The target is a branched-chain amino acid transport system substrate-binding protein from Methylobacterium.

Target sequence: MARCWASRATRSRGGDFSSFMLKAQGSGAQVIALANAGSDTINAVKQAAEYGIGRSDKQVIAPLLTYITDVKSLGLTKAQDMYLTEAFYWDYDDRSRAFAEKYFAKMKRMPSASQAAVYSAVLSYLKAIEAAGTDEAGAVMGKLRTMTIDDAVIRNGKLRADGALVHDMLLLQVKKPAESKRDWDFYNVRAVLKGDDVFPKPSDACPLNAKG

Starting minibinder: GKTFSQIIREIRKKLAIQQLEILLQSPDPISAQLGVDSDELNVVVISDDDDDDDDDDIEFIQIRVKRR

Modelled complex:
Amino acid sequence: MARCWASRATRSRGGDFSSFMLKAQGSGAQVIALANAGSDTINAVKQAAEYGIGRSDKQVIAPLLTYITDVKSLGLTKAQDMYLTEAFYWDYDDRSRAFAEKYFAKMKRMPSASQAAVYSAVLSYLKAIEAAGTDEAGAVMGKLRTMTIDDAVIRNGKLRADGALVHDMLLLQVKKPAESKRDWDFYNVRAVLKGDDVFPKPSDACPLNAKG
Amino acid sequence: GKTFSQIIREIRKKLAIQQLEILLQSPDPISAQLGVDSDELNVVVISDDDDDDDDDDIEFIQIRVKRR
């Protein structure tokens, strides 16, 4: 059975990130999720590091839109211990590493999960054309809906009737500096999350905050 | 009527919600590290809300995960 959650939203005006990070620290929450991106995430993580937020045995930070390149920019001293979920990490297994080596040779940095996802999408599209014997859109989509996508990036991928691509995910945690052995060696893989367990089905939606 | 910036913000919000939902379905490694029951896990979300109708306010959302 899929997990459900209840939520309560409070909008606060005029604060800076350090105010809200301190409020989150004192809230009793075990996980502080950051639903921002780019420089806002980088600034929030820097502030958290300065105050020791997310560095306790009781609380962690989970930035939701952070890529490996953001972790590179932050450095492990500031980013350590954060949790992320992504489809792809270059050092997950031999197939991931082989793909990442080819990418690095051309781009001089490791691929983010989003860049890797584009590669997988194009590869799957071309495989579907080959299987269909034509590039006609209906035929190609027909093949895609029956294929299992299993490449260096997407594992156990299935295109669902509602249009969602369901696939395995990785739960990643940013390494402490002492755990890292080379550049880009930034994550411990804490779990492999099966797509059927973590992607909600259209019929399994749970009510949010069913007020009584 | 949407601008390119509004479309990008909407996409980012949908992606953040998706990532949050995946995280909330897989709390066990995190809860084990923190020494709490997964049914007792509380999550706070800090969101950047750049909606045209609002000043640049920050949303603070408290979530309790339940297994059902």
């Amino acid at each position: 059975m899929a997990r459900c959650w209840a939520s309560r939203a409070t909008r606060s005006r005029g604060g800076d990130f350090s105010s809200f990070m301190l409020k989150a620290q004192g809230s009793g929450a075990q996980v502080i999720a950051l639903a921002n991106a780019g420089s806002d995430t980088i600034n929030a993580v820097k502030q958290a590091a300065e105050y020791g937020i997310g560095r306790s045995d009781k609380q962690v930070i989970a930035p939701l839109l952070t890529y490996i390149t953001d972790v590179k920019s932050l450095g492990l001293t500031k980013a350590q211990d954060m949790y992320l979920t992504e489809a792809f990490y270059w050092d997950y297994d031999d197939r991931s590493r082989a793909f990442a080596e080819k990418y690095f040779a051309k781009m001089k940095r490791m691929p983010s999960a989003s860049q890797a996802a584009v590669y997988s999408a194009v590869l799957s599209y071309l495989k579907a054309i080959e299987a269909a014997g034509t590039d006609e859109a209906g035929a190609v989509m027909g093949k895609l809906r029956t294929m299992t996508i299993d490449d260096a990036v997407i594992r156990n991928g299935k295109l669902r009737a509602d249009g969602a691509l369901v696939h395995d995910m990785l739960l990643l945690q940013v390494k402490k500096p002492a755990e890292s052995k080379r550049d880009w060696d930034f994550y411990n893989v804490r779990a492999v999350l099966k797509g059927d367990d973590v992607f909600p089905k259209p019929s399994d939606a749970c009510p949010l905050n069913a007020k009584g | 009527g949407k601008t390119f910036s509004q479309i990008i913000r909407e996409i980012r919000k949908k992606l953040a919600i998706q990532q949050l939902e995946i995280l909330l379905q897989s709390p066990d490694p995190i809860s084990a590290q923190l020494g709490v029951d997964s049914d007792e896990l509380n999550v706070v979300v800090i969101s950047d809300d750049d909606d045209d109708d609002d000043d640049d306010d920050i949303e603070f959302i408290q979530i309790r995960v339940k297994r059902r």

All structures and binding outcomes here are computed, not measured.

The first mutant combines D48S, F60L and R64L in the binder's strands. D48 sits near the target's like-charged D40, F60 rests against target K23 and A24, and R64 pairs its backbone with target A6. Against the starting design, predicted binding is a tie. S48 hydrogen-bonds to target N36 and D40, and L60 adds target F20, but L64 loses its backbone pairing. Gains and losses may cancel, and the start remains the running best.

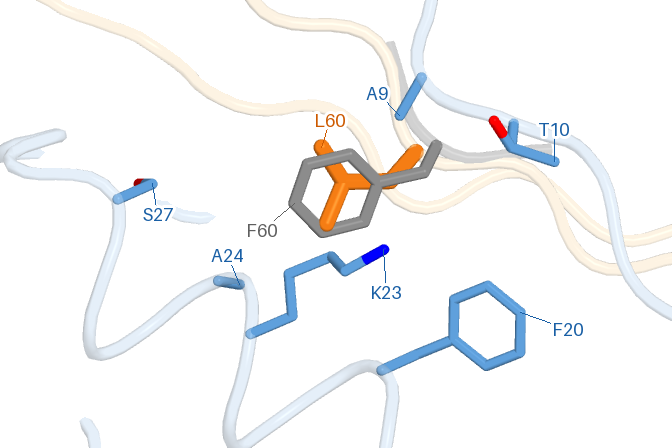
F60L beside target F20, K23 and A24, with the old side chain gray, the new one orange and the target blue. Each close-up shows one of several predicted models, with close polar atoms joined by dashes; some don't hold up in repeat predictions, and the text doesn't count them.

Next come N42K and I58L, one in each strand. N42 pairs its backbone with target Q30 and V31, while I58 lies against target F17 and F20. For predicted binding, the pair is inconsequential. K42 keeps the pairing, which needs no particular side chain, and L58 still meets both aromatic rings. Neither is kept.

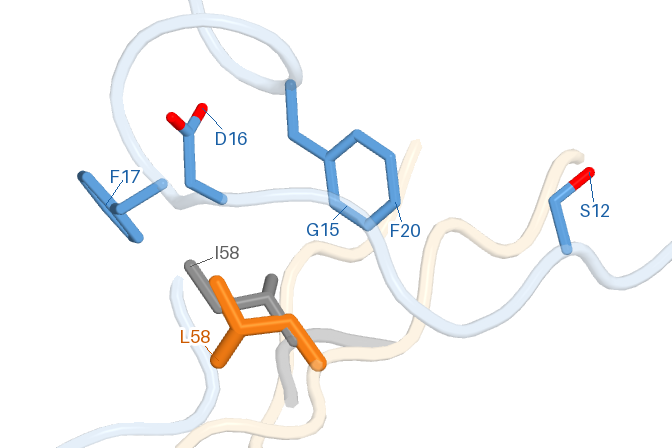
I58L with target D16, F17 and F20.

N42K returns with D57A and Q62E. The loop residue D57 touches target R11 and R13, and Q62 pairs its backbone with target R8. Under these mutations, predicted affinity hardly moves. K42 adds a hydrogen bond to the backbone of target S27, A57 leaves the arginines, and E62 pairs with target T10 instead. It looks like an even trade, so the start stays.

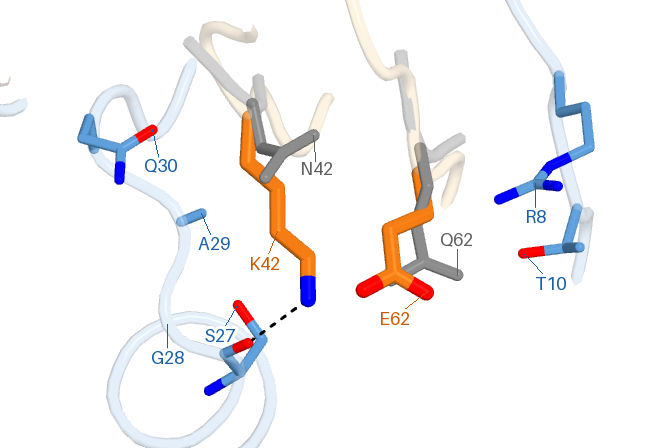
N42K and Q62E near target R8, T10, S27 and Q30.

The following mutant carries Q33F, F60Y and R68I. Q33, in the second helix, hydrogen-bonds to target Y83 and Q173, F60 contacts target K23 and A24, and terminal R68 only grazes the target. Compared with the running best, modelled binding is level. F33 swaps hydrogen bonds for broader packing, Y60 reaches target F20, and I68 meets target W5. Lost contacts with target R3 may offset this, and nothing is carried forward.

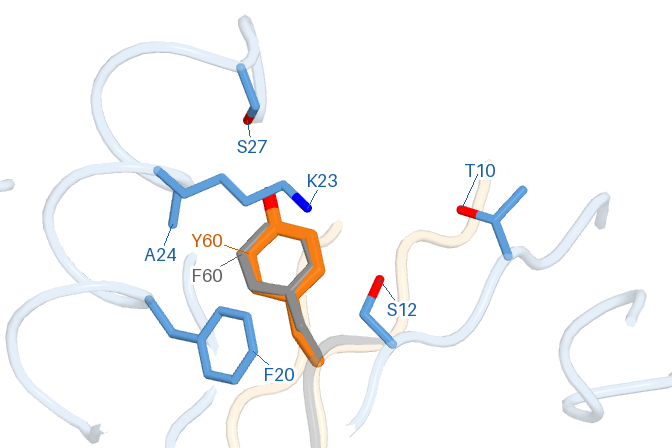
F60Y among target F20, K23 and A24.

L41I and I61E alter both strands. L41 leans on target Q30 and V31, and I61 on target A9. The pair is predicted to harm binding and is dropped. I41 makes only faint contact, while E61 forms salt bridges with target R11 and K211. Exposed salt bridges often pay little, so they may not make up for the lost packing.

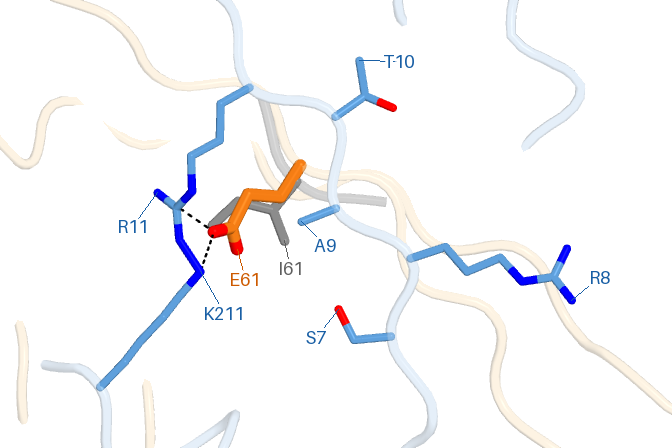
I61E with target A9, R11 and K211.

Now I22N and Q25H, in the first helix, join F60Y. I22 nestles among target T85, M169, V198 and F199, Q25 touches target R3 and V198, and F60 lies by target K23 and A24. Predicted affinity moves upward, making this the running best. N22 hydrogen-bonds to the backbone of target V198, H25 has no lasting contact, and Y60 meets target F20 and pairs with target S12. The binder also shifts, bringing its R12 to target Y67 and its L15 to target F199. That new seating may explain the gain, though no single mutation can take the credit.

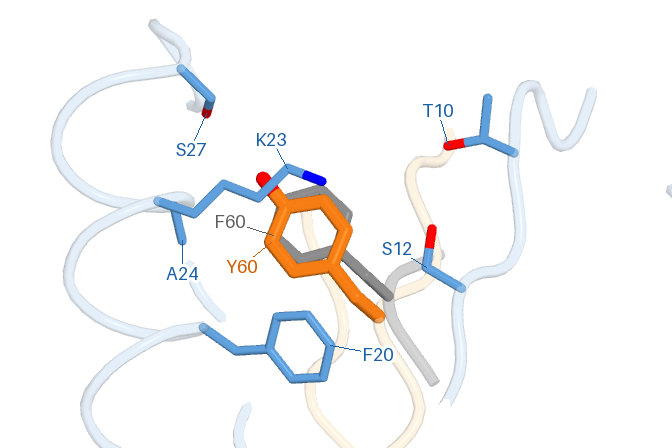
F60Y with target S12, F20, K23 and A24.

On this new base come R12V, I30Y and V44F. R12 touches target L65 and hydrogen-bonds to target Y67, I30 meets target Y83 and L171, and V44 faces target A24 and A29. The predicted advantage goes to the running best by a wide margin. The mutant has no reliable modelled placement, so its contacts are unknown. Valine cannot make arginine's hydrogen bond, and the larger rings may crowd their sites, but both explanations are guesses.

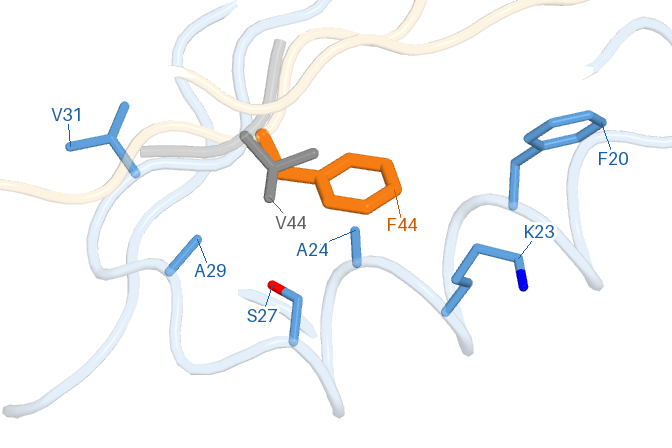
V44F with target F20, A24, A29 and V31.

N42K and I58L are tried again. N42 still pairs with target Q30 and V31, while I58 now pairs with target G14 and contacts target D16, F17 and F20. This time they are very harmful to predicted binding. K42 holds its pairing, but L58 retains only F20 of those partners and picks up target R11. The binder shifts, pulling R12 off target Y67 and L15 off target F199. Mutations tolerated in one pose can apparently unsettle another.

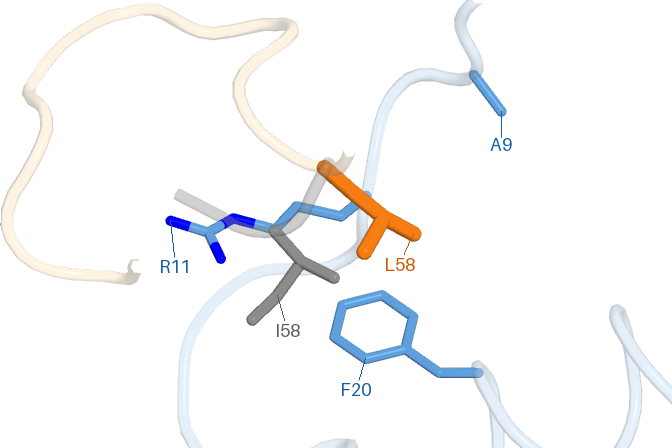
I58L near target A9, R11 and F20, with the old binder laid onto the new pose.

L20K and K66S change lightly engaged positions. L20, in the first helix, brushes target V31, A33 and L64, and K66 brushes target W5. Expected affinity falls steeply. S66 stays peripheral, while K20 gains a salt bridge with target E86 and a hydrogen bond to the backbone of target T66. The binder moves, though, and R12 and L15 again lose target Y67 and F199, which probably outweighs the new bonds.

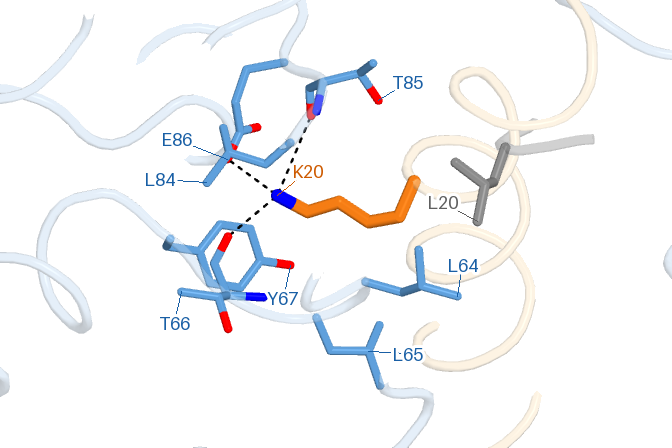
L20K with target L64, L65, T66 and E86, with the old binder laid onto the new pose.

The next mutations are N22M and I30F, one in each helix. N22 bonds to the backbone of target V198, and I30 sits against target Y83 and L171. The running best comes out far ahead in predicted binding. M22 reaches target M169 and F199 but cannot make the side-chain hydrogen bond, and F30 trades target L171 for V31. Binder R12 and L15 lose the same partners, suggesting that extra local packing comes at the cost of the helix's seating.

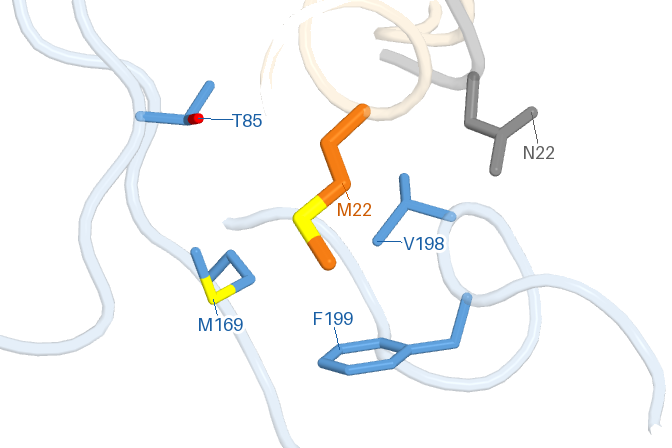
N22M among target M169, V198 and F199, with the old binder laid onto the new pose.

L41I now appears with I63L. In the strands, L41 touches target Q30 and I63 touches target R8. The pair is predicted to benefit binding, and it becomes the running best. I41 keeps its contact, L63 only skims target S7 and R8, and binder E21 loses a salt bridge with target R8. These contacts do not explain the gain. They leave open, too, whether I61E or the different base accounts for the earlier loss with L41I.

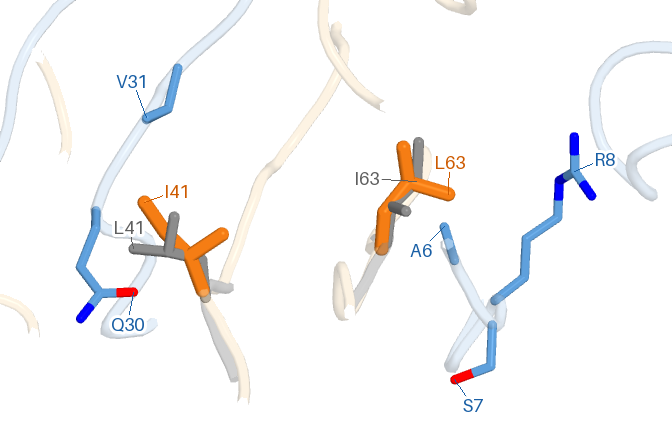
I63L and L41I beside target S7, R8, Q30 and V31.

N22I restores the original isoleucine, together with Q62E. N22 contacts target W5 and bonds to target V198, while Q62 pairs with target A9 and T10. Modelled affinity drops sharply. I22 regains its old, largely hydrophobic pocket, but binder R12 loses its bond to target Y67 and L15 leaves target F199. E62 also loses its backbone pairing, so either mutation could be responsible.

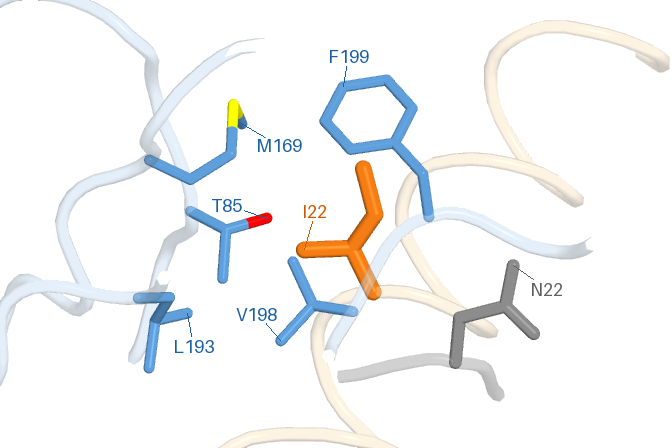
N22I with target T85, M169, V198 and F199, with the old binder laid onto the new pose.

N22I is then paired with R12E, replacing the side chains that hydrogen-bond to target V198 and Y67. Set against the running best, the mutant is far behind in predicted binding. I22 fills its old pocket, E12 retains only target L65, and binder L15 leaves target F199 and P200. Removing both polar anchors plausibly lets the helix slip.

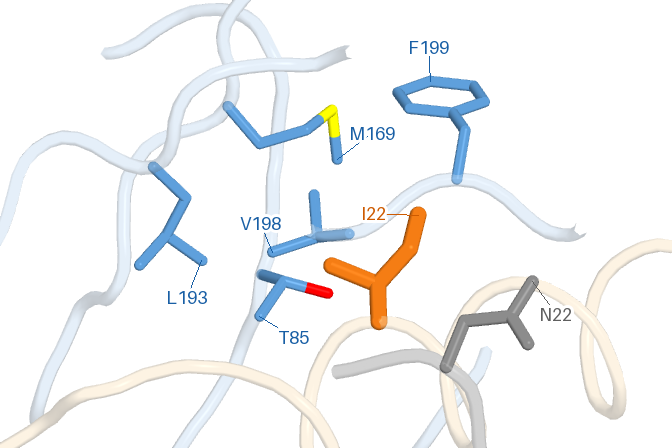
N22I beside target M169, V198 and F199, with the old binder laid onto the new pose.

Another mutant combines A16G, S47A and Q62E. A16, in the first helix, touches target L64, S47 lightly meets target F17 and A35, and Q62 pairs with target A9 and T10. The combination does great harm to predicted binding. G16 and A47 make only glancing contacts, and E62 pairs with T10 alone. Glycine may destabilize the helix while the strand pairing frays, though the contact changes are modest for such a loss.

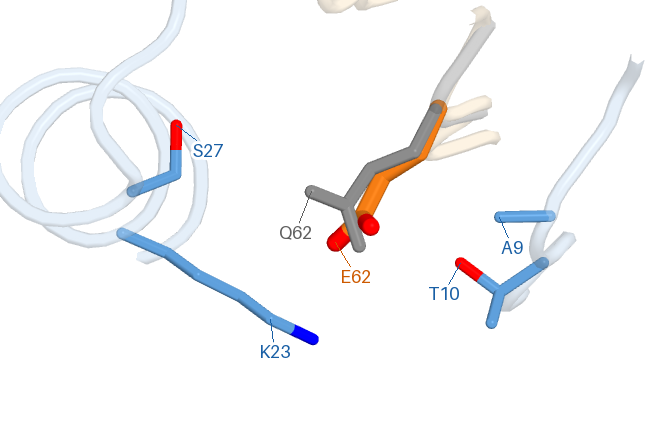
Q62E with target A9, T10, K23 and S27.

Q62E next accompanies K14R and I41Y. K14, in the first helix, has no persistent partner, I41 touches target Q30, and Q62 again pairs with target A9 and T10. Predicted affinity moves far downward. R14 stays unengaged, Y41 keeps Q30, E62 loses A9, and binder L15 loses target F199. Q62E was part of a tie on the starting design but has now accompanied three large losses. It may disturb the strand pairing of this pose, although it is never tested alone.

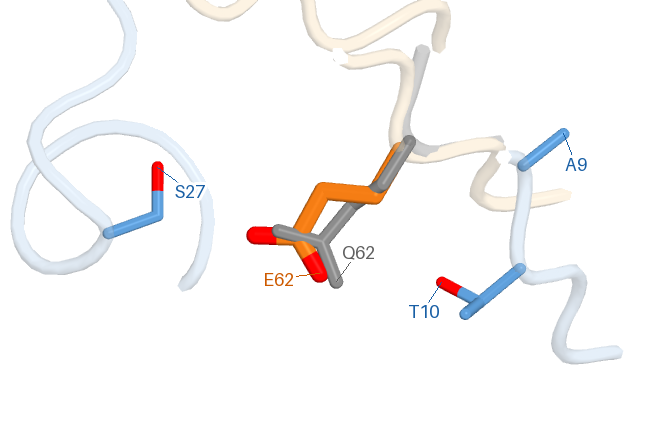
Q62E near target A9, T10 and S27.

R12F, N22Q and V45L follow. R12 and N22 bond to target Y67 and V198, and V45, in the first strand, grazes target A33 and A35. The computed comparison strongly favors the running best. L45 settles against A33, but F12 makes only slight contact with target L65. The longer Q22 bonds to target T85 instead of V198, and binder L15 leaves target F199 and P200. Polarity alone may not suffice at position 22, where reach also seems to matter.

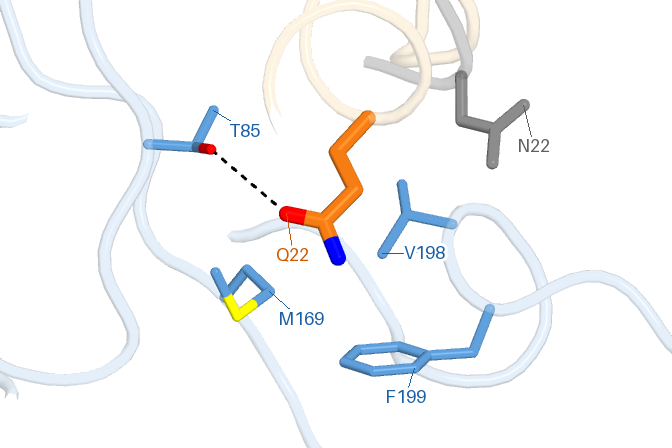
N22Q with target T85, M169 and V198, with the old binder laid onto the new pose.

The best design overall carries I22N, Q25H, L41I, F60Y and I63L. It is predicted to bind far better than the start, and its interface is modelled with confidence.

Final sequence: GKTFSQIIREIRKKLAIQQLENLLHSPDPISAQLGVDSDEINVVVISDDDDDDDDDDIEYIQLRVKRR

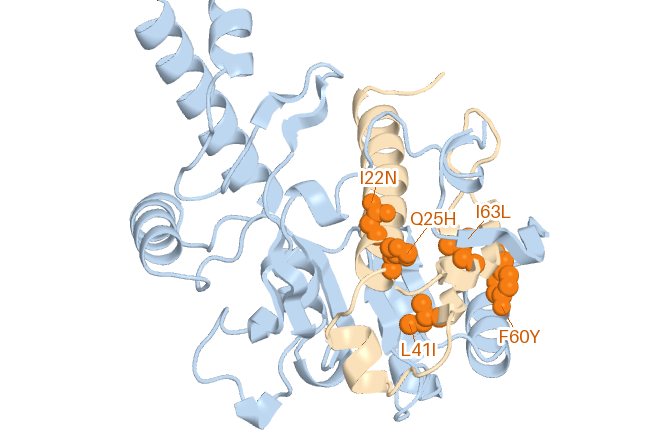
The final complex, with the target pale blue, the binder pale orange and side chains that differ from the start as orange spheres.

For this target, the predictions favor a first helix held by R12 at target Y67, hydrophobic L15 at target F199 and P200, and a short polar N22 at the backbone of target V198. The second helix offers hydrophobic I30 to target Y83 and L171, and Q33 for hydrogen bonds to target Y83 and Q173. Binder residues 42 to 48 pair with the target's backbone from Q30 to A35, and 58 to 64 with the stretch from S7 to G14. Along those strands, the favored design has compact V44, and I46, I58 and Y60 around target F20.

The predictions argue against replacing R12 or N22, and against glutamate at 62 in this pose. They also suggest caution with glycine at 16, lysine at 20, leucine at 58 and bulky rings at 30 or 44. All of these were changed alongside other residues, so the evidence on each is indirect. The most consistent pattern is that new packing or a new salt bridge does not rescue predicted binding once the first helix loses its seating.